# Substitutions in an antibody Fv modelled against a Sphingomonas DUF6894 domain-containing protein

Target, a DUF6894 domain-containing protein from Sphingomonas: MLRYFFYIRDGQTFVDLQGTELADIHAAKREAVQFAGHLLSDQPDTAWDGTKWVLRVTDANDLTLFSLTFFATDGAVNCH

Starting Fv, numbered sequentially along its heavy (HC) and light (LC) chains: VH: EVQLVESGGGLIQPGGSLRLSCSASEFTLSTNTMTWVRQAPGKGLEWVSIIYLGGSTNYADSVKGRFSISRDDSRNTLYLQMNSLRAEDTAVYYCARLAGLIETEDGPIGDEIWGQGTMVTVSS VL: QSALTQPPSASGSPGQSVTISCTGTRSDFGDLEYVSWYQQHPGKAPKLIISEREYRASGVPARFSGSKSGNRASLTVSGLQTEDEADYYCSSYDSSSSLRVFGTGTKVTVL

The predicted pose of the binder on its target:
Amino acid sequence: MLRYFFYIRDGQTFVDLQGTELADIHAAKREAVQFAGHLLSDQPDTAWDGTKWVLRVTDANDLTLFSLTFFATDGAVNCH
Amino acid sequence: EVQLVESGGGLIQPGGSLRLSCSASEFTLSTNTMTWVRQAPGKGLEWVSIIYLGGSTNYADSVKGRFSISRDDSRNTLYLQMNSLRAEDTAVYYCARLAGLIETEDGPIGDEIWGQGTMVTVSS
Amino acid sequence: QSALTQPPSASGSPGQSVTISCTGTRSDFGDLEYVSWYQQHPGKAPKLIISEREYRASGVPARFSGSKSGNRASLTVSGLQTEDEADYYCSSYDSSSSLRVFGTGTKVTVL
Repeated sequence: MLRYFFYIRDGQTFVDLQGTELADIHAAKREAVQFAGHLLSDQPDTAWDGTKWVLRVTDANDLTLFSLTFFATDGAVNCH
Repeated sequence: EVQLVESGGGLIQPGGSLRLSCSASEFTLSTNTMTWVRQAPGKGLEWVSIIYLGGSTNYADSVKGRFSISRDDSRNTLYLQMNSLRAEDTAVYYCARLAGLIETEDGPIGDEIWGQGTMVTVSS
Repeated sequence: QSALTQPPSASGSPGQSVTISCTGTRSDFGDLEYVSWYQQHPGKAPKLIISEREYRASGVPARFSGSKSGNRASLTVSGLQTEDEADYYCSSYDSSSSLRVFGTGTKVTVL
């Protein structure tokens, strides 16, 4: 069992004080995707607020192991 | 107001089953780490089970294989299914939302929130 | 087989300080990790009051403080008041457990 710590979005930080005990990094990646899915489903307007969403996952020594980035862009209209 | 309310406790015979519920008000369960803690009468506290941010679960060794934590996002409710109950499972059962920081280190901290508990008595 | 041992009781007069210890009891219980302290009044749910990573619950005064060194942690309650009379539990990770564990608990009495 290893502990992973989940942090969310630039300018706002969700700090996981207790940590999440999971078997390995593959489990941590699945957990991160599931958590991101819950967050987006709960707050569907957040993708359109003009900022990137970054979910950063660390070990107990604050070493970043991986990140997920979510963003939405409008289509562009070219004017020439 | 942010609240947790447990229900479903009662008197049951050894070997029986019981499902506890924990209803959350004014916050979303599925984006928080949730836990069950129990306390036998006159005794200390014991961590029972946890469900993490992405839905992964862990259990105390004393309840593995017998208890199952789950949540229903549409009802914003946490459950503890307790099977093969034993006398030593007699306790008040609390649900709780674990603490976390919502903003940067200068912002407010989302507090750990506990329900009032529900009593489970396993006796002949 | 309690993994974290606390004194069963502690007492002090109003205005004094009380310190509660929390000690890992097994030889393989390394440094305590993510120590947290809970307060429980009779008939009430526990309340997390302070923990590592600079957590302090809303409304908990600065007269509650924690420290940790190796396999031992301490909670100090200074300026003791009558509402501080309660049971206090520490909690930490235990390498032999799937979950965190609670200490044995300390009843604090205000004289």

All structures and binding effects described here, however plausible, were computed rather than measured.

## Step 1: HC Asn58→Gly + HC Thr104→Arg + LC Arg100→His

Predicted affinity decreased sharply relative to the starting Fv, which remained the reference (the best design so far). HC Asn58 had hydrogen-bonded to the backbone of target Glu21, LC Arg100 had grazed target Gln18, and HC Thr104 had made no steady contact. The variant could not be placed reliably, leaving the cause unresolved.

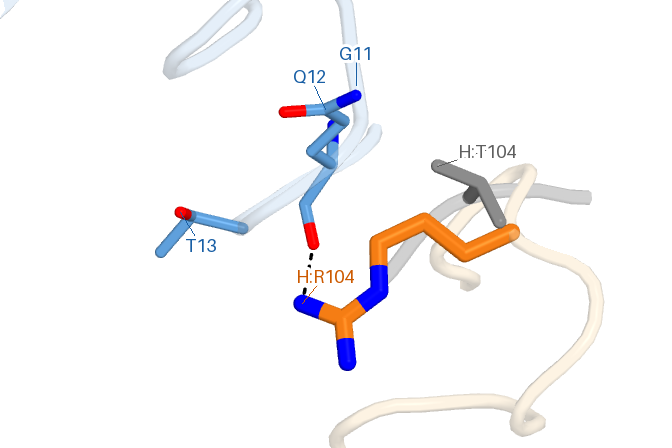
HC Thr104→Arg with target Gly11, Gln12 and Thr13 (old side chain gray, new orange, target blue). These views use one predicted model apiece and draw its polar contacts as dashes; the discussion ignores those that don't recur across predictions.

## Step 2: HC Thr31→Tyr + HC Leu53→Gln + HC Leu101→Ile

The calculation strongly disfavored this set and found no dependable binding mode. HC Thr31 had rested against target His38 and Leu39, HC Leu53 against target Phe6, Phe14 and Phe35, and HC Leu101 had paired its backbone with target Val15. A polar glutamine may have suited the aromatic cluster poorly.

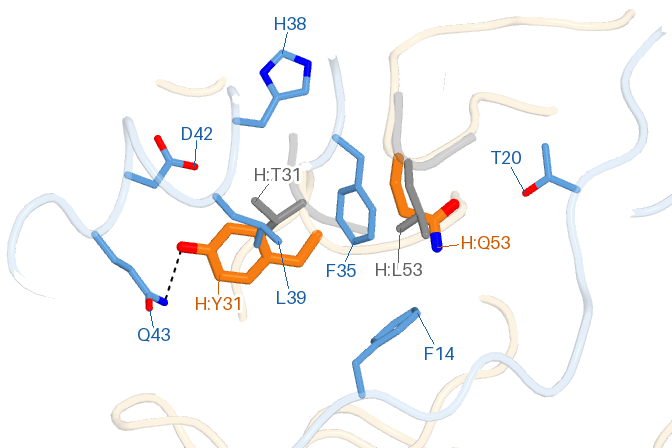
HC Leu53→Gln + HC Thr31→Tyr with target Phe14, Phe35, His38 and Leu39.

## Step 3: HC Thr31→Gly + HC Gly54→Pro + LC Ser98→Phe

This was a far poorer predicted binder, of uncertain orientation. Glycine removed the HC side chain that had met target His38 and Leu39, and proline may have disrupted the backbone hydrogen bond from HC Gly54 to target Glu31. LC Ser98 had only brushed target Glu21.

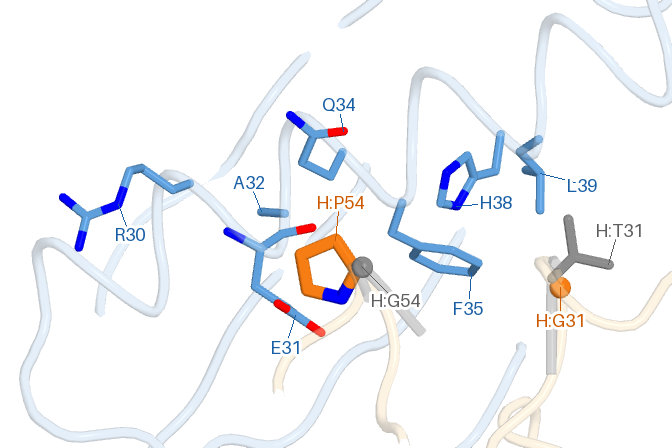
HC Gly54→Pro + HC Thr31→Gly, laid onto the reference pose, with target Glu31, His38 and Leu39.

## Step 4: HC Leu53→Ile + HC Leu98→Lys + LC Tyr34→Phe

These substitutions were computed to be highly unfavorable, and no reliable complex emerged. HC Leu53 had contacted the target's phenylalanine cluster, HC Leu98 target Gln18, and LC Tyr34 target Arg3 and Phe5. Altered branching, the added charge or the lost hydroxyl could each have contributed.

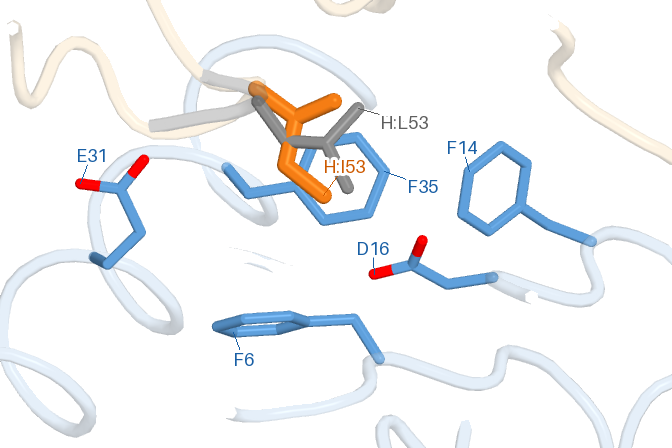
HC Leu53→Ile with target Phe6, Phe14 and Phe35.

## Step 5: HC Leu53→His + HC Asn58→Phe + HC Gly100→Ser

Predicted affinity fell steeply. HC His53 stayed on the phenylalanine cluster and HC Ser100 met target Phe14, while HC Phe58 exchanged the hydrogen bond to target Glu21 for contact with Met1 and Leu22. The salt bridge to target Arg3 moved from LC Glu33 to LC Glu52, and LC Tyr93 released target Arg3 and Gln18. These losses, or histidine's polarity, may have outweighed the new packing.

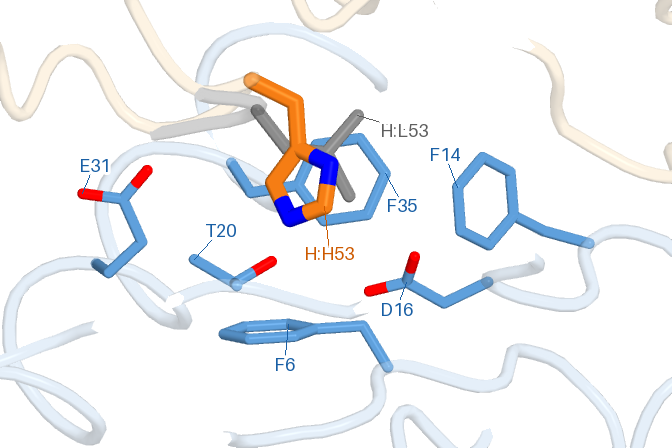
HC Leu53→His with target Phe6, Phe14 and Phe35.

## Step 6: HC Ser30→Arg + HC Thr33→Tyr + LC Tyr93→Leu

The calculation favored this variant, which became the reference. Where threonine had made no steady contact, HC Tyr33 lay against target Asp16, Gln18 and Gly19 and hydrogen-bonded to Asp16 and Thr20. HC Arg30 replaced a backbone hydrogen bond to target His38 with packing and formed a salt bridge with Asp42. LC Leu93 kept only the target Arg3 contact, and LC Glu33 lost its salt bridge. The longer HC side chains probably compensated by reaching complementary polar groups.

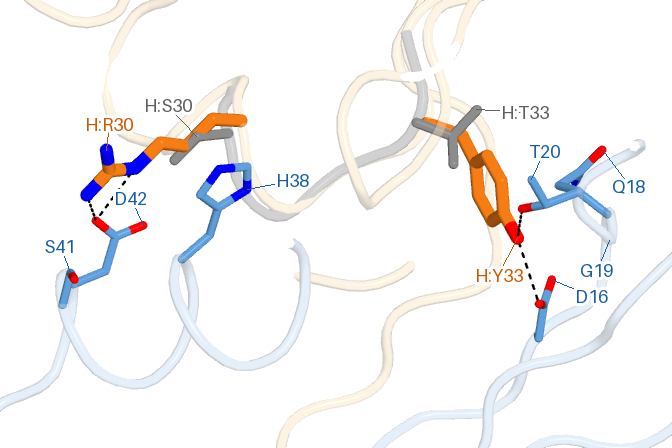
HC Thr33→Tyr + HC Ser30→Arg with target Asp16, Thr20, His38 and Asp42.

## Step 7: HC Tyr52→His + HC Glu103→Ile + LC Ser98→Gly

Predicted affinity was essentially unchanged, and the reference was kept. HC His52 contacted target Thr20 as tyrosine had. Previously marginal positions became engaged: HC Ile103 paired its backbone with target Thr13 and touched Val15, and the LC Gly98 backbone hydrogen-bonded to target Arg3. The contacts did not explain the absence of a gain.

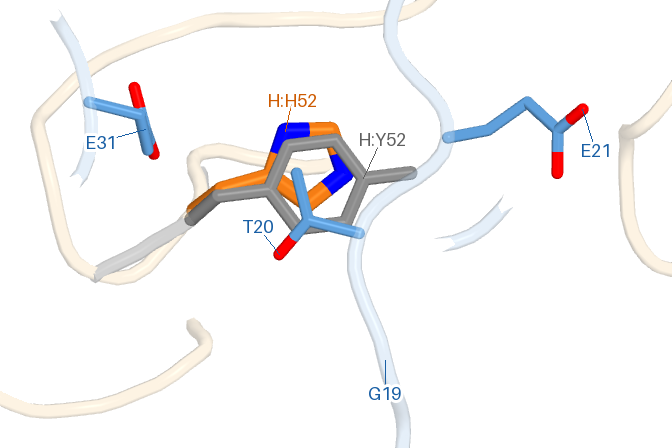
HC Tyr52→His with target Thr20 and Glu21.

## Step 8: HC Leu53→His + HC Gly55→Arg + HC Ile102→Leu

This combination was expected to hurt binding greatly. HC His53 lost contact with target Phe14, the backbone hydrogen bond at HC position 55 switched from target Glu31 to Gln34, and HC Leu102 remained peripheral. A poorer fit of CDR-H2 against the aromatic cluster and helix was a plausible cause.

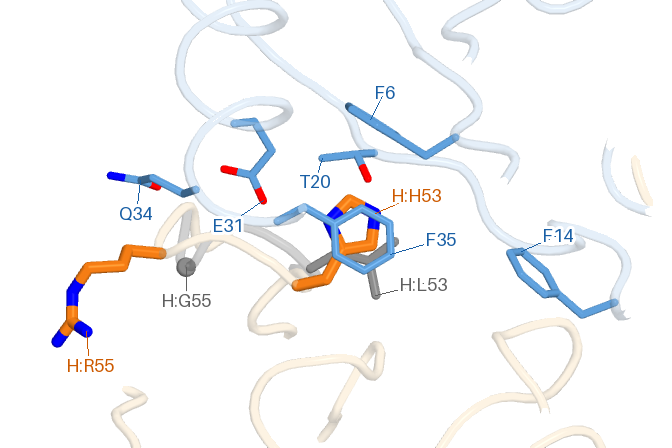
HC Leu53→His + HC Gly55→Arg with target Phe14, Glu31, Gln34 and Phe35.

## Step 9: HC Gly54→Asn + HC Gly55→Phe + HC Leu101→Ile

A much poorer predicted binder resulted. HC Asn54 met target Thr20, Leu22 and Glu31, HC Phe55 met target His38, and HC Ile101 settled against target Phe14. However, the Fv shifted, and HC positions 54 to 56 lost their hydrogen bonds to target Glu31, suggesting that the glycines had let the backbone approach this acid.

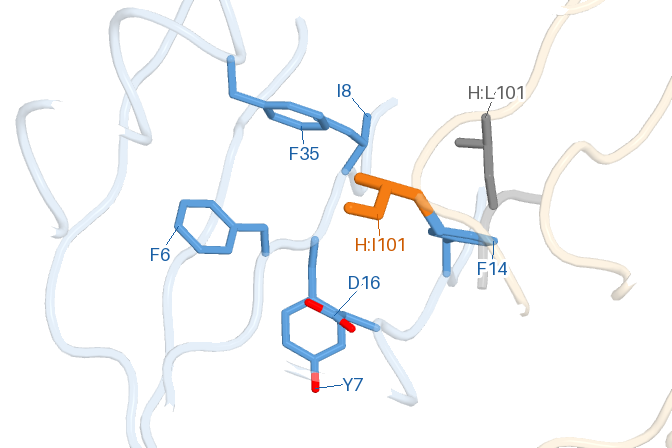
HC Leu101→Ile with target Phe6, Phe14 and Asp16.

## Step 10: HC Tyr33→Asn + HC Leu53→Tyr + LC Leu93→Asn

The variant was strongly disfavored by the calculation and had no trustworthy placement. HC Asn33 was probably too short to span target Asp16 and Thr20, HC Tyr53 may have crowded the phenylalanine cluster, and LC Asn93 replaced the leucine that had leaned on target Arg3.

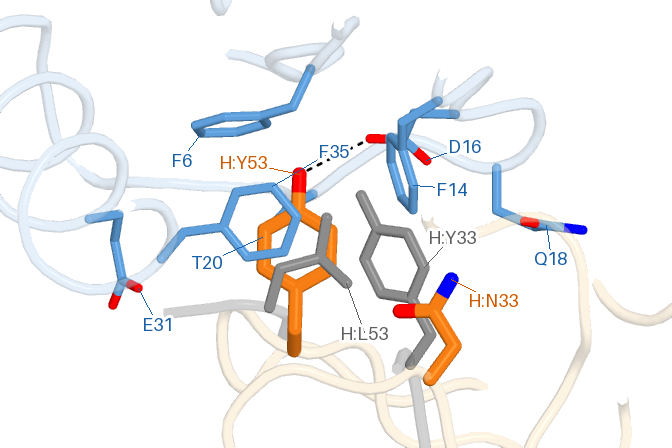
HC Leu53→Tyr + HC Tyr33→Asn with target Phe14, Asp16, Thr20 and Phe35.

## Step 11: HC Tyr33→His + HC Leu53→Phe + HC Gly100→Asp

A large decrease in predicted affinity followed. HC Phe53 retained the aromatic contacts, but HC His33 lost the hydrogen bonds to target Asp16 and Thr20. HC Asp100 also brought a carboxylate close to target Asp16, probably adding repulsion.

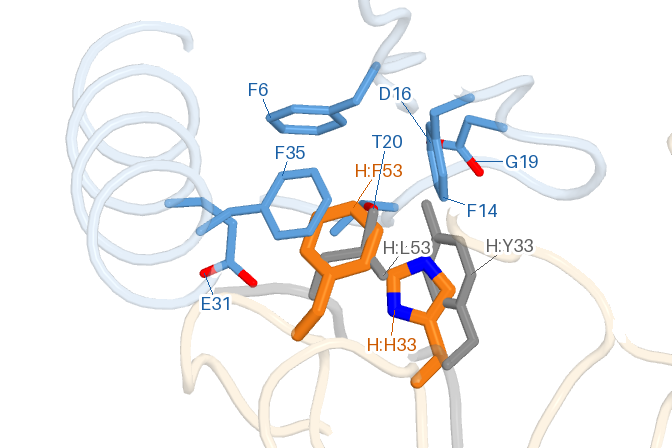
HC Leu53→Phe + HC Tyr33→His with target Phe14, Asp16, Thr20 and Phe35.

## Step 12: HC Tyr52→His + HC Gly110→Val + LC Tyr55→Leu

This was a better predicted binder and was carried forward. HC Val110 reached target Leu17, which glycine had not, while LC Leu55 gave up tyrosine's contact with that residue. HC His52 stayed on target Thr20. Because the histidine had also appeared in the neutral step 7, the new hydrophobic contact from valine was a likelier, though unisolated, contributor.

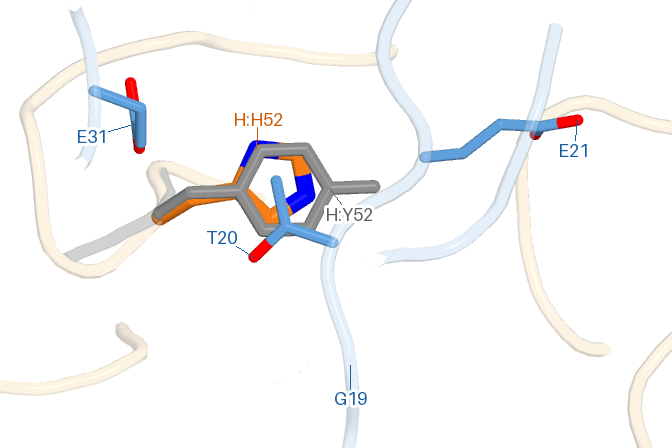
HC Tyr52→His with target Gly19, Thr20 and Glu21.

## Step 13: HC Gly100→Ser + HC Glu103→Ile

Predicted affinity increased, and both substitutions entered the reference. HC Ser100 packed against target Phe14, which glycine had only skimmed. HC Ile103 preserved the backbone pairing with target Thr13 and added contact with Gln12, and LC Leu55 now reached target Leu17. Closer packing along this strand may have helped. Each substitution had appeared without a net gain (steps 5 and 7), so the accompanying changes apparently mattered.

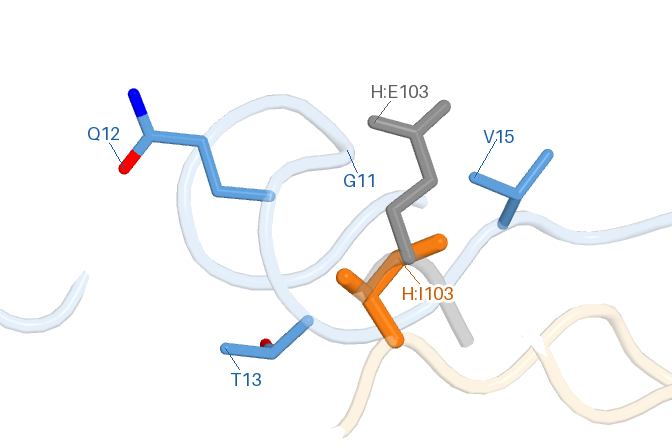
HC Glu103→Ile with target Gln12, Thr13 and Val15.

## Step 14: HC Tyr33→Asn + HC Gly54→Tyr + LC Leu93→Tyr

The set was computed to be very unfavorable, with no well-defined complex. Although it restored the original LC tyrosine near target Arg3, it removed the HC tyrosine bonded to target Asp16, Gly19 and Thr20 and added bulk beside Glu31. Either HC change could have been responsible.

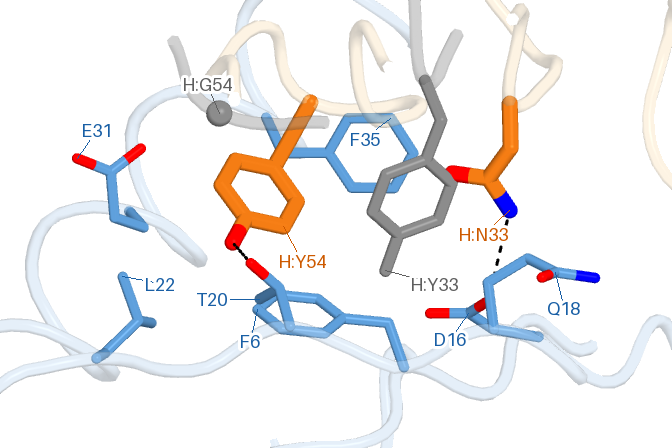
HC Tyr33→Asn + HC Gly54→Tyr with target Asp16, Thr20 and Glu31.

## Step 15: HC Tyr33→Phe + HC Ser100→Leu + LC Tyr34→Ala

The calculation disfavored these substitutions. HC Phe33 kept the ring contacts with target Asp16, Gln18 and Gly19 but, lacking a hydroxyl, lost the hydrogen bonds. HC Leu100 only grazed target Phe14, and LC Ala34 no longer reached target Phe5. The retained ring packing may explain why the penalty was milder than in earlier sets replacing HC Tyr33.

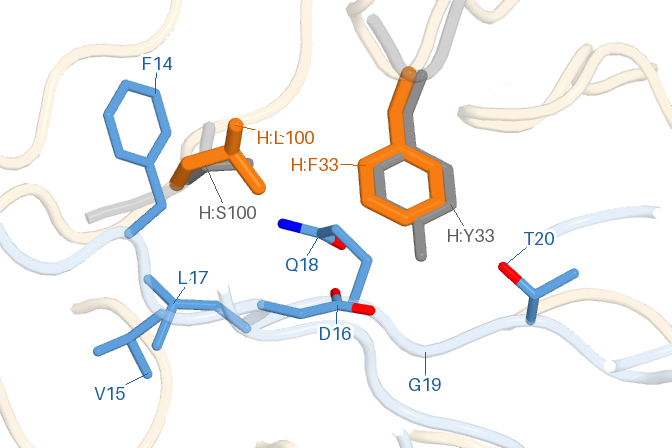
HC Tyr33→Phe + HC Ser100→Leu with target Phe14, Asp16, Gln18 and Thr20.

## Step 16: HC His52→Val + LC Ser97→Gly

This pair gave a poorer predicted binder. HC Val52 still contacted target Thr20, and LC Gly97, like serine, lay at the fringe of target Glu21. The contacts offered no clear explanation.

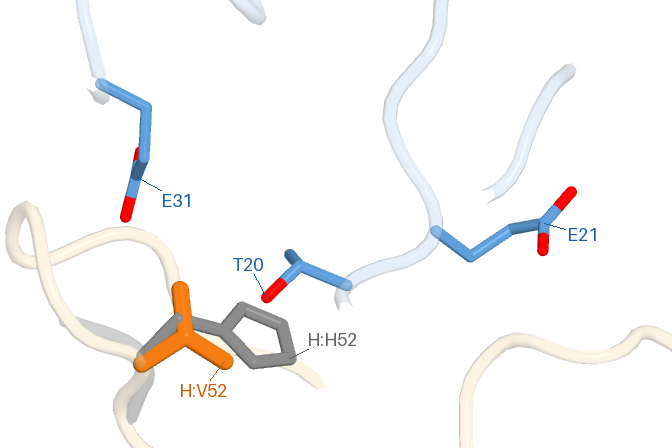
HC His52→Val with target Thr20, Glu21 and Glu31.

## Step 17: HC Thr31→Glu + HC Tyr33→Leu

These changes were expected to hurt binding severely. HC Glu31 lost contact with target Phe35 and His38 and sat near the like-charged Asp42. HC Leu33 kept only the packing against target Gln18. Repulsion and the loss of tyrosine's hydrogen bonds probably outweighed new bonds formed elsewhere.

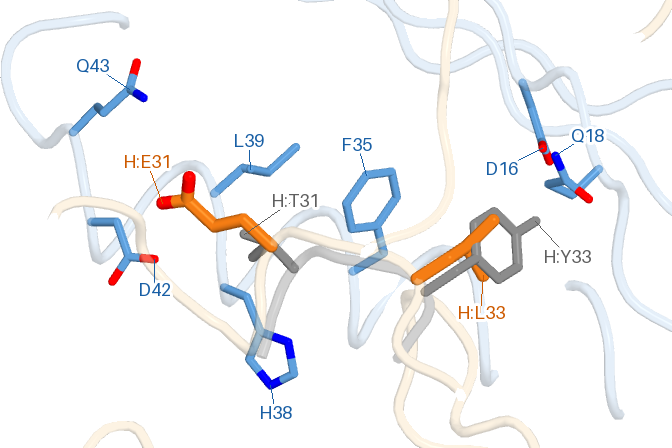
HC Tyr33→Leu + HC Thr31→Glu with target Asp16, Gln18, Leu39 and Asp42.

## Final design and target preferences

The best design came from step 13 and was a far better predicted binder than the starting Fv, with a confidently modelled interface. It carried HC Ser30→Arg + HC Thr33→Tyr + HC Tyr52→His + HC Gly100→Ser + HC Glu103→Ile + HC Gly110→Val + LC Tyr55→Leu + LC Tyr93→Leu.

Final sequence: VH: EVQLVESGGGLIQPGGSLRLSCSASEFTLRTNYMTWVRQAPGKGLEWVSIIHLGGSTNYADSVKGRFSISRDDSRNTLYLQMNSLRAEDTAVYYCARLASLIITEDGPIVDEIWGQGTMVTVSS VL: QSALTQPPSASGSPGQSVTISCTGTRSDFGDLEYVSWYQQHPGKAPKLIISERELRASGVPARFSGSKSGNRASLTVSGLQTEDEADYYCSSLDSSSSLRVFGTGTKVTVL

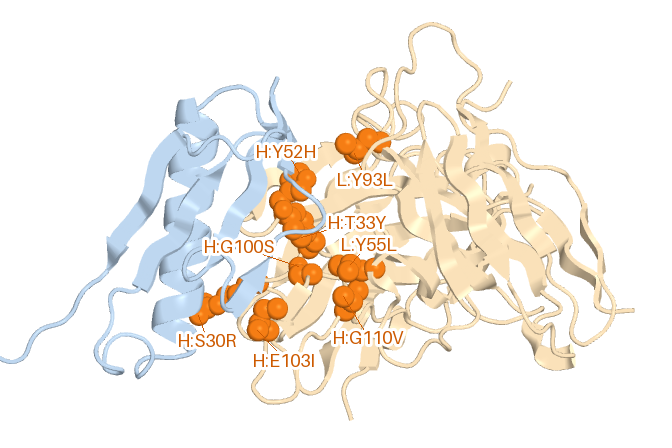
The final complex, with the target pale blue, the Fv pale orange and substituted side chains as orange spheres.

No substitution was tested alone, so preferences at individual positions were inferred. In CDR-H1, the predictions favored HC Tyr33, offering both a ring and a hydroxyl to the target's Asp16 to Thr20 segment, together with positive HC Arg30 near target Asp42 and small, neutral HC Thr31 against the helix. In CDR-H2, they favored histidine or tyrosine at HC position 52, nonpolar HC Leu53 against target Phe6, Phe14 and Phe35, and compact HC Gly54, Gly55 and Ser56 bonding to target Glu31.

In CDR-H3, they favored small HC Ser100 beside target Phe14 and backbone pairing of HC Leu101 and Ile103 with target Val15 and Thr13. Aliphatic HC Val110 and LC Leu55 covered target Leu17, while aromatic LC Tyr34 met target Phe5. The predictions disfavored every set that replaced HC Tyr33 or HC Leu53, added side chains at HC Gly54 or Gly55, or placed an acid beside target Asp16 or Asp42.